# Nanobody variants against a Roseivirga DUF2147 domain-containing protein

Target sequence: MKATFGFGTIFVLSIPNSEIMKAVLTLLFGIIMLLPQEVDKGDVIGNWEGKIEAPGVDLKIVFHITYLNKELGATMDSPSQDAFGLKMDEVKYTEQGLEMTIKQYNGTFKGKAKDGKIIGKWTQGGQTFDLNLTRIKRTGTS

Starting nanobody, numbered sequentially like the target: QVQLVESGGGLVQAGGSLRLSCAASGSISNAFSIGWYRQAPGKQRELVAAIYMGLTTDYADSVKGRFTLSRDNAKNTVYLQMNSLKPEDTAVYYCNVRKGGSYWGQGTQVTVSS

Structure prediction before any mutation:
């Protein structure tokens, strides 16, 4: 604590350092426990593939998740349908998991990232399907 | 709940054309899938053509280049244009929509004579 010299204005109160430290640590710990827990966006950044198993068809799905200018973004591919680079309108990653939406098709992905996988579901048109994602390793050149 | 009614089936000579229609009682916009299936006597129902996820149409190999799926969302109607018909295309054709559930029509008979 910096003190200005002068008896009437100096609160160089040598509050015992251990008591101040305990109070500060307790307050800081309490504040930290009240703050939302941050997630590591590295859990979801990258290229991911999975498959929607619908009756009569399997649809390969690829997500390309990026973090640019402090904003998560993503594109979706459906290679068996020759659809590539479909921009997701919203991408959120919180304690509740990853959520990505594409409003043009009324489609939503929700999943939980754990151990290099994202276990999730695709919902569209009131239908919900499992969509479990594994990370794609870059092939060939870089 | 969506009700589907197919029409446009009939008897046609090989090489001919037919256009099937499927009228839906409700909106088919943003459905997960919209498509046509067929079932020949003694066989399993098989995919003919479908749109999944609102993306491009998937066709069975046996109909590629001959059949075209289309839709008119304003009329809640799905179409199957069938050209260059073959006797092997003889079947009952069913419309299917997956939106809030899976819905089937009652089917329309297509018979292709030699």
């Amino acid at each position: 604590m910096k003190a200005t010299f002068g008896f009437g204005t100096i609160f160089v109160l040598s509050i015992p350092n251990s008591e101040i430290m305990k109070a500060v640590l307790t307050l800081l710990f309490g504040i930290i426990m009240l703050l939302p827990q941050e997630v590591d966006k590295g859990d979801v950044i990258g290229n991911w593939e999975g498959k929607i198993e619908a009756p009569g068809v399997d649809l390969k799905i690829v997500f390309h998740i990026t973090y640019l200018n402090k904003e998560l973004g993503a594109t979706m591919d459906s290679p068996s349908q020759d659809a590539f680079g479909l921009k997701m309108d919203e991408v959120k990653y919180t304690e509740q998991g990853l959520e990505m939406t594409i409003k043009q098709y009324n489609g939503t992905f929700k999943g939980k990232a754990k151990d290099g996988k994202i276990i999730g579901k695709w919902t569209q048109g009131g239908q919900t399907f499992d969509l479990n994602l594994t990370r794609i390793k870059r092939t060939g050149t870089s | 709940q969506v009700q589907l009614v197919e029409s446009g089936g009939g008897l046609v000579q090989a090489g001919g054309s037919l256009r099937l229609s499927c009228a839906a009682s409700g909106s088919i916009s943003n459905a997960f899938s919209i498509g046509w299936y067929r079932q020949a006597p003694g066989k399993q129902r098989e995919l003919v053509a479908a749109i999944y996820m609102g993306l491009t149409t998937d066709y069975a190999d046996s109909v590629k280049g001959r059949f075209t799926l289309s839709r008119d969302n304003a009329k809640n109607t799905v179409y199957l244009q069938m050209n260059s018909l073959k006797p092997e295309d003889t079947a009952v054709y069913y419309c299917n929509v997956r939106k809030g559930g899976s819905y089937w029509g009652q089917g329309t008979q297509v018979t292709v004579s030699s």

All structures here are computed, so every effect on binding is a prediction rather than a measurement.

## Asp58Asn

Asp58, in the binder's CDR2, has no steady contact with the target. Following Asp58Asn, predicted binding is enhanced, and this variant becomes the working design.

Asn58 grazes the target's Val57, Leu59, Ser80 and Gln81. The binder's Tyr52 gains contact with target Ala54 and a hydrogen bond to the Pro55 backbone, while binder Gly101 loses its bond to target Gln127. A neutral amide probably sits more easily than a charge beside this partly greasy surface.

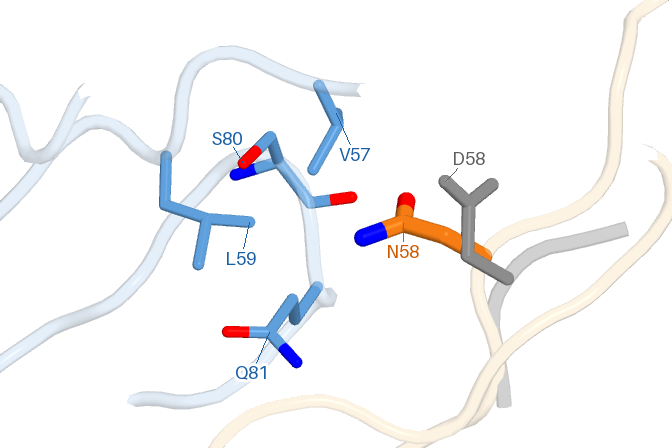
Asp58Asn near target Val57, Leu59, Ser80 and Gln81, with the old side chain gray, the new one orange and target residues blue. Only one of the repeated predictions is pictured each time, with dashes for its possible hydrogen bonds; the text counts only contacts that most of the models share.

## Phe32Val + Leu55Phe

The binder's Phe32, in CDR1, rests against target Ala54, Gln124, Gln127 and Phe129. Its Leu55, in CDR2, meets target Gln81, Ala83, Leu86 and Tyr105. The predicted verdict on this pair is much weaker binding.

No reliable pose emerges. Valine may leave a gap or phenylalanine may crowd its neighbors, but the effects cannot be separated.

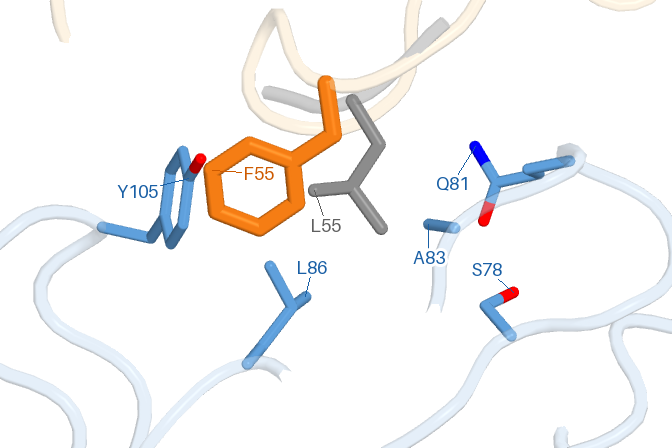
Leu55Phe, laid onto the earlier pose, with target Ser78, Gln81, Ala83, Leu86 and Tyr105.

## Gly101Thr

Gly101, in the binder's CDR3, only brushes target Gln127. With threonine there, modeled binding drops.

Thr101 makes the same faint contact, so the contacts do not explain the loss. The loop may need a backbone shape that glycine adopts more easily.

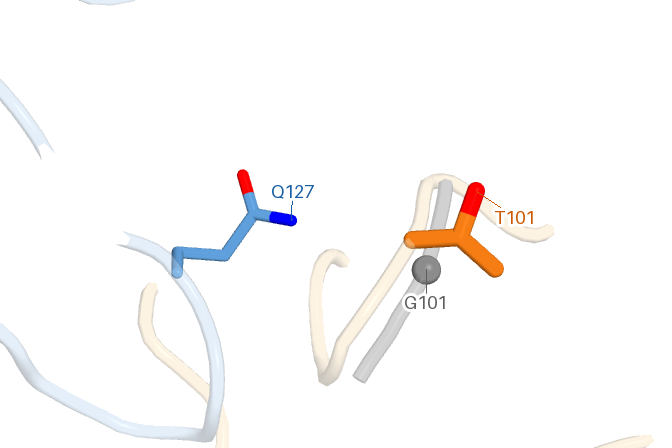
Gly101Thr beside target Gln127.

## Met53Tyr + Gly100Arg

The binder's Met53 nestles among target Ile52, Leu59, Ile61, Met76 and Trp122, and its backbone bonds to Gln124. Binder Gly100 forms a backbone-to-backbone hydrogen bond with target Gly125. Together the swaps leave the predicted hold far looser than the working design's.

The variant finds no dependable placement. A rigid, polar-tipped tyrosine plausibly fits the hydrophobic pocket poorly, though arginine may also contribute.

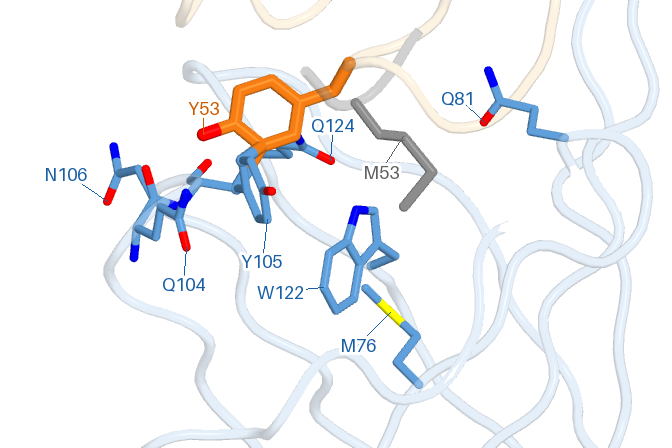
Met53Tyr with target Met76, Gln81, Gln104, Tyr105, Asn106, Trp122 and Gln124.

## Tyr52Thr

The binder's Tyr52 covers target Ala54, Val57 and Leu59, bonds to the Pro55 backbone, and uses its own backbone to bond to Gln81. The computed outcome of Tyr52Thr is a loss of engagement.

Thr52 keeps only Leu59 and the Gln81 bond. The binder's Phe32 shifts from target Ala54 to Val57, and its Met53 loses target Ile52. Threonine seems too small to cover the patch.

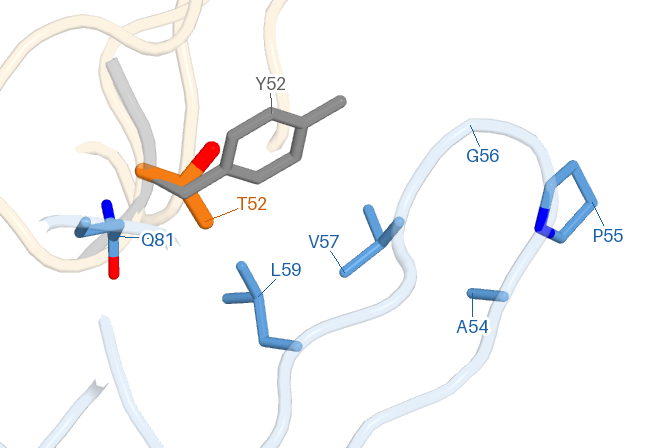
Tyr52Thr with target Ala54, Pro55, Gly56, Val57, Leu59 and Gln81.

## Tyr52Phe + Thr56Ser

Binder Tyr52 lays its ring on that same patch, while binder Thr56 exchanges hydrogen bonds with target Gln81. Following these swaps, predicted binding is enhanced, and both enter the working design.

Phe52 retains the ring contacts without the bond to target Pro55, and Ser56 preserves the Gln81 bonds. The binder's framework residues Tyr37 and Leu47 now lie against target Pro55 and Val57 respectively, and its Asn58 bonds to Gln81. Trimming a hydroxyl and a methyl may let the surfaces settle together, although neither swap can be credited alone.

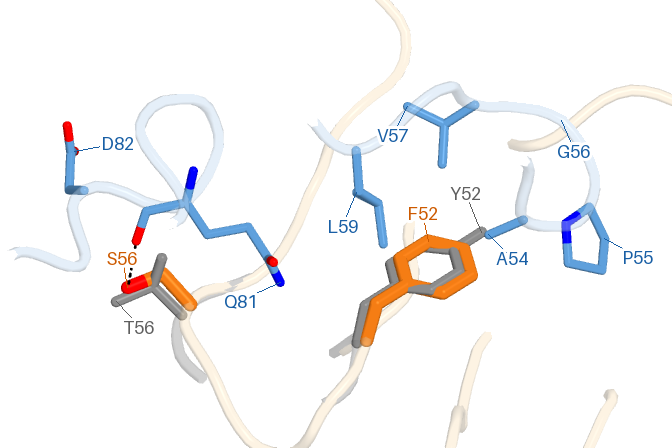
Tyr52Phe + Thr56Ser with target Ala54, Pro55, Gly56, Val57, Leu59, Gln81 and Asp82.

## Lys99Thr

Lys99, in the binder's CDR3, skims target Gly125. The verdict on Lys99Thr is that predicted binding stays about steady, and the swap is not kept.

Thr99 touches the same glycine just as lightly, suggesting that lysine's length and charge contribute little.

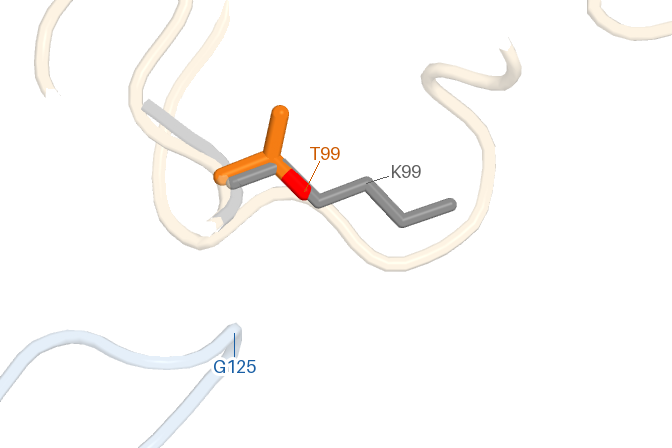
Lys99Thr beside target Gly125.

## Met53Phe + Asn58Asp

Binder Met53 fills the hydrophobic pocket, and binder Asn58 bonds to target Gln81. With both swapped, modeled binding drops sharply.

Phe53 keeps target Leu59 and Met76 but trades Ile52, Ile61 and Trp122 for Ser78, Leu86 and Tyr105. Asp58 has no lasting contact, and binder Tyr37 leaves target Pro55. The ring apparently cannot follow methionine into the pocket, and undoing the earlier gain at 58 probably adds to the cost.

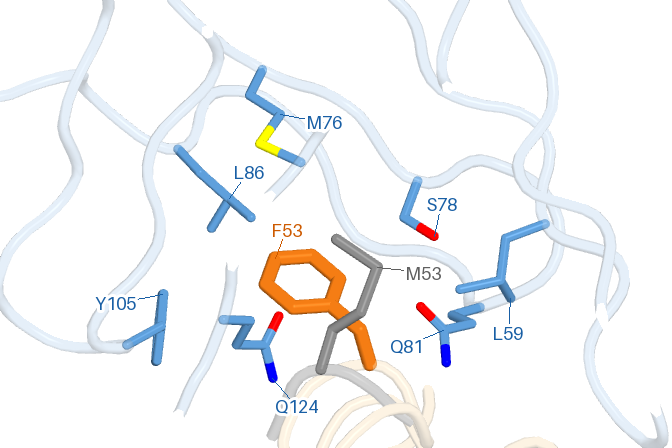
Met53Phe with target Leu59, Met76, Ser78, Gln81, Leu86, Tyr105 and Gln124.

## Ser56Val + Asn58Leu

The binder's Ser56 and Asn58 both form hydrogen bonds with target Gln81. Swapping them leaves the predicted hold looser.

Val56 keeps only the bond made by its own backbone, and Leu58 leans on target Ser80 and Gln81 without bonding. Binder Leu55 also loses target Ala83. Hydrocarbon seems a poor substitute for polar groups along this loop.

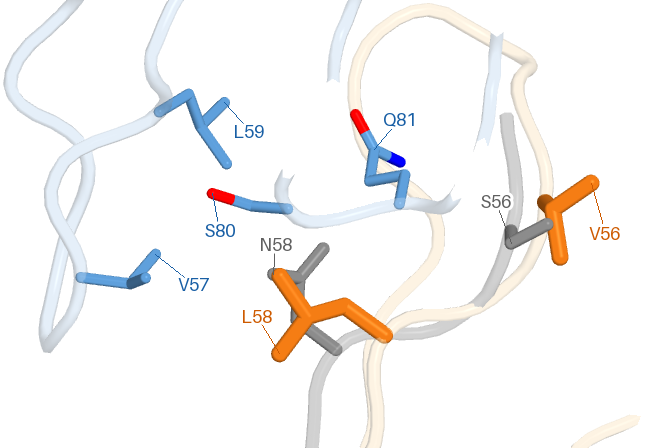
Ser56Val + Asn58Leu with target Val57, Leu59, Ser80 and Gln81.

## Phe52Leu + Gly100Ser

Binder Phe52 spans target Ala54, Val57 and Leu59, while binder Gly100 bonds to the target's Gly125 backbone. The computed outcome of this pair is a loss.

Leu52 gives up Ala54 and Val57, as threonine did, and binder Tyr37 slides from target Pro55 to Gly56. Ser100 loses the backbone bond and merely skirts target Gly125, Gly126 and Gln127. Either change could account for the decline.

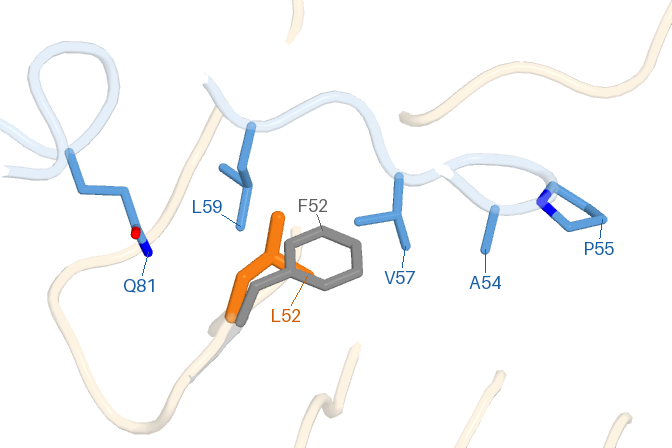
Phe52Leu with target Ala54, Pro55, Val57, Leu59 and Gln81.

## Gly100Arg

This swap revisits binder Gly100, the backbone partner of target Gly125, on its own. Following Gly100Arg, predicted binding is reduced.

Arg100 keeps the bond, so the contacts offer no explanation; glycine's flexibility may matter. The loss is milder than with Met53Tyr + Gly100Arg, which implicates tyrosine in that result, although the working design has since changed.

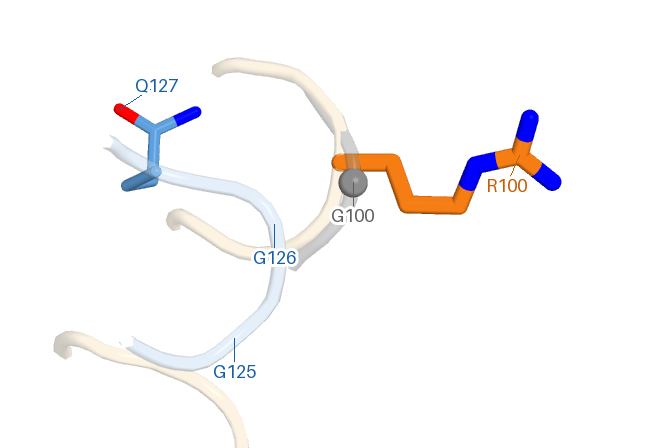
Gly100Arg with target Gly125, Gly126 and Gln127.

## Lys99Tyr + Gly101Leu

Binder Lys99 lies at the edge of target Gly125, and in the working design the binder's Gly101 backbone bonds to target Gln127. The verdict on this pair is that predicted binding worsens.

Tyr99 presses against Gly125, while Leu101 only grazes Gln127, whose bond passes to binder Gly100. The result echoes Gly101Thr and fits a preference for glycine, though tyrosine may share the blame.

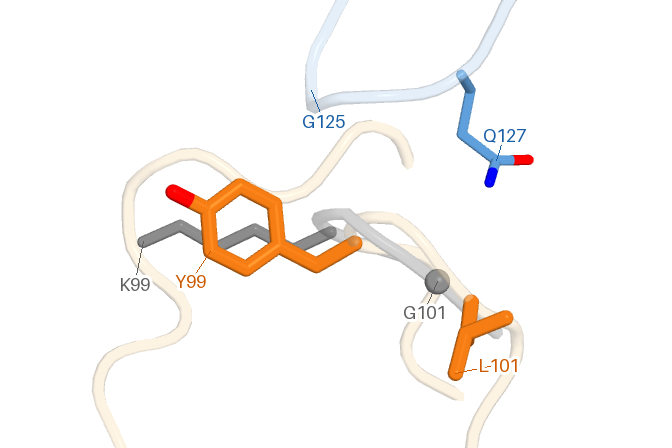
Lys99Tyr + Gly101Leu with target Gly125 and Gln127.

## Met53Ser + Arg98Tyr

Binder Met53 occupies the pocket, and Arg98, in the binder's CDR3, lies against target Pro55 and Gln127. With these swaps, modeled binding falls steeply.

No trustworthy pose remains. A small, polar serine would leave the pocket largely empty, which is a likely cause, but the role of Tyr98 is unresolved.

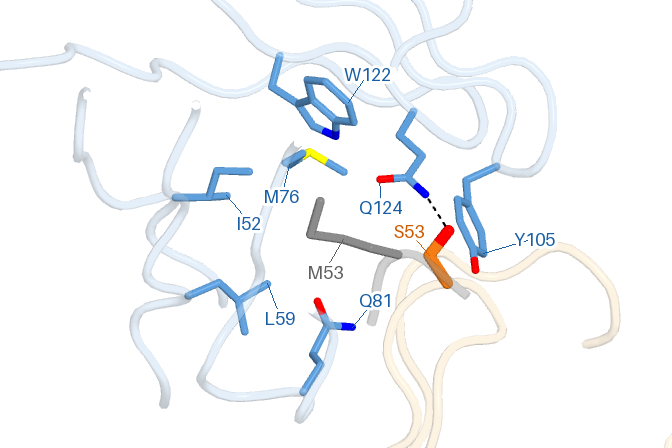
Met53Ser with target Ile52, Leu59, Met76, Gln81, Tyr105, Trp122 and Gln124.

## Phe32Tyr + Asn58Val

Binder Phe32 contacts target Gln124, Gln127 and Phe129, and binder Asn58 bonds to target Gln81. The two swaps leave the predicted hold much looser.

Tyr32 loses Gln127, and Val58 rests on target Ser80 and Gln81 without a hydrogen bond. Binder Met53 also slips from target Ile52 and Leu59. The added hydroxyl may disturb the neighboring pocket, but it cannot be separated from the lost amide.

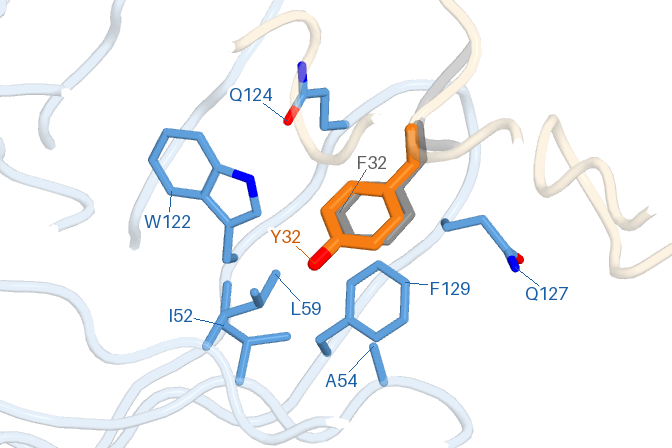
Phe32Tyr with target Ile52, Ala54, Leu59, Trp122, Gln124, Gln127 and Phe129.

## Asn58Asp + Arg98Glu

These swaps replace the binder's Asn58, bonded to target Gln81, and its Arg98, against target Pro55 and Gln127. The computed outcome is essentially no change in engagement, and the working design stands.

The binder, however, adopts a different pose. Asp58 bonds to target Asn106, while Glu98 lies against and bonds to target Tyr105. The tie therefore says little about how acids would fare in the original arrangement.

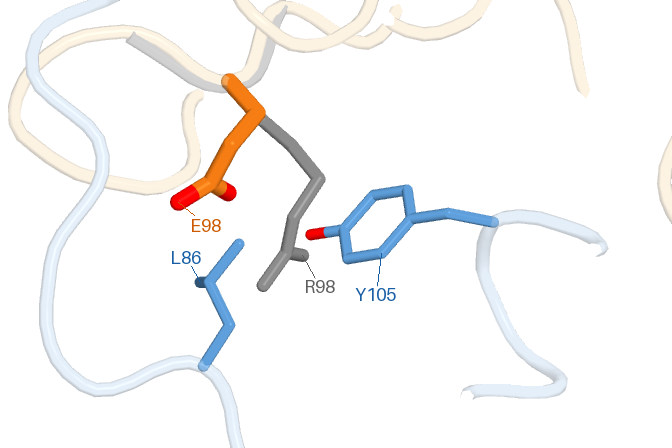
Arg98Glu with target Leu86 and Tyr105, the old binder laid onto the new pose.

## Arg98Val + Lys99Thr

Binder Arg98 meets target Pro55 and Gln127, while its neighbor Lys99 has only a glancing contact with target Gly125. Following these swaps, predicted binding is enhanced, and both are carried forward.

Val98 and Thr99 keep the same partners. Binder Phe52 adds packing against target Gln81, while binder Phe32 loses Gln127 and binder Ser56 loses a Gln81 bond. Because Lys99Thr alone made little difference, valine is the likelier source of the gain. It may serve the nonpolar proline without bringing a long, charged chain into the interface.

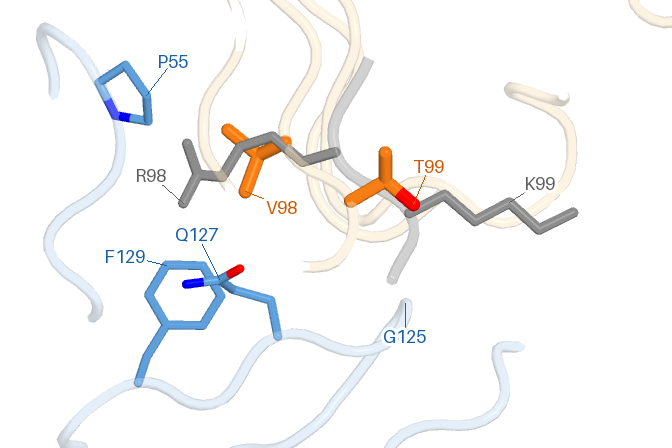
Arg98Val + Lys99Thr with target Pro55, Gly125, Gln127 and Phe129.

## Asn30Ala

Asn30, in the binder's CDR1, lightly touches target Asn106 and Gly125. The verdict on Asn30Ala is roughly steady predicted binding, and the swap is not adopted.

Ala30 retains only the faint Gly125 contact, with small adjustments around target Gln81. The amide appears dispensable.

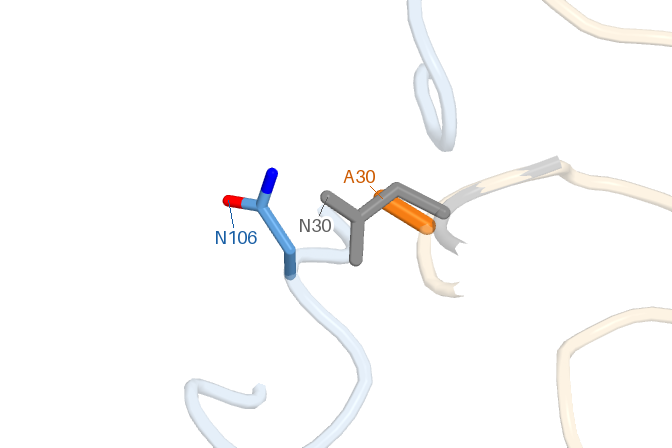
Asn30Ala beside target Asn106.

## Phe52Arg

Binder Phe52 now covers target Ala54, Val57, Leu59 and Gln81. With arginine in its place, modeled binding drops sharply.

Arg52 keeps Leu59 and Gln81 but abandons Ala54 and Val57. Binder Tyr37 loses target Pro55, and binder Met53 loses target Ile52. A flexible, charged chain is probably a poor cover for this hydrophobic patch.

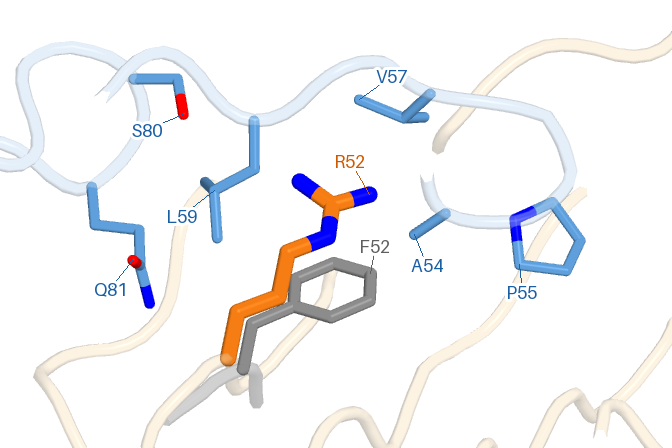
Phe52Arg with target Ala54, Pro55, Val57, Leu59, Ser80 and Gln81.

## The resulting design

The best design carries Tyr52Phe + Thr56Ser + Asp58Asn + Arg98Val + Lys99Thr. It is predicted to bind far better than the starting nanobody, with a confidently modeled interface.

Its sequence: QVQLVESGGGLVQAGGSLRLSCAASGSISNAFSIGWYRQAPGKQRELVAAIFMGLSTNYADSVKGRFTLSRDNAKNTVYLQMNSLKPEDTAVYYCNVVTGGSYWGQGTQVTVSS

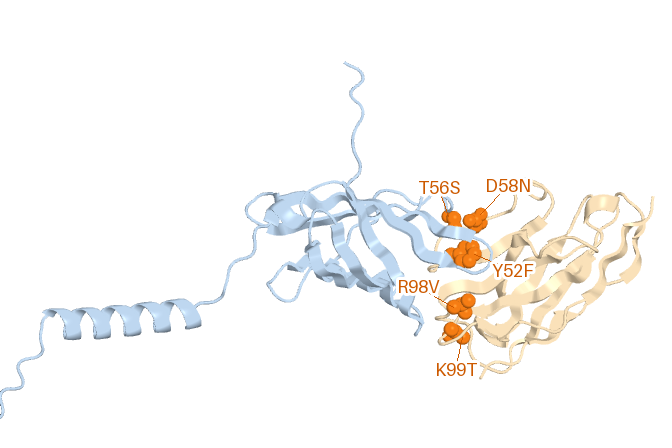
The final complex, with the target pale blue, the binder pale orange and the changed side chains as orange spheres.

## What this target wants from a binder

The predictions favor a hydrophobic center supplied by CDR2. Binder position 52 does best with an aromatic ring across target Ala54, Val57 and Leu59. At 53, flexible methionine reaches target Ile52, Ile61, Met76 and Trp122; every variant replacing it fares much worse, although each includes another swap. Binder Phe32, against target Gln124 and Phe129, and Leu55, against target Ala83, Leu86 and Tyr105, flank this center and are best retained, again on evidence from paired swaps.

Near target Gln81, the models favor small, neutral polar residues at binder positions 56 and 58, though neither is a firm contact in the final model. Target Pro55 is enclosed by the binder's compact Val98, together with Asn96 and the framework's Tyr37 and Trp104. Glycines at binder positions 100 and 101 allow backbone bonds to target Gly125 and Gln127, while positions 30 and 99 tolerate the smaller residues tried.

The predictions argue against small or charged residues at binder position 52, rings or serine at 53, hydrocarbon side chains in place of the polar pair at 56 and 58, and added bulk at either CDR3 glycine.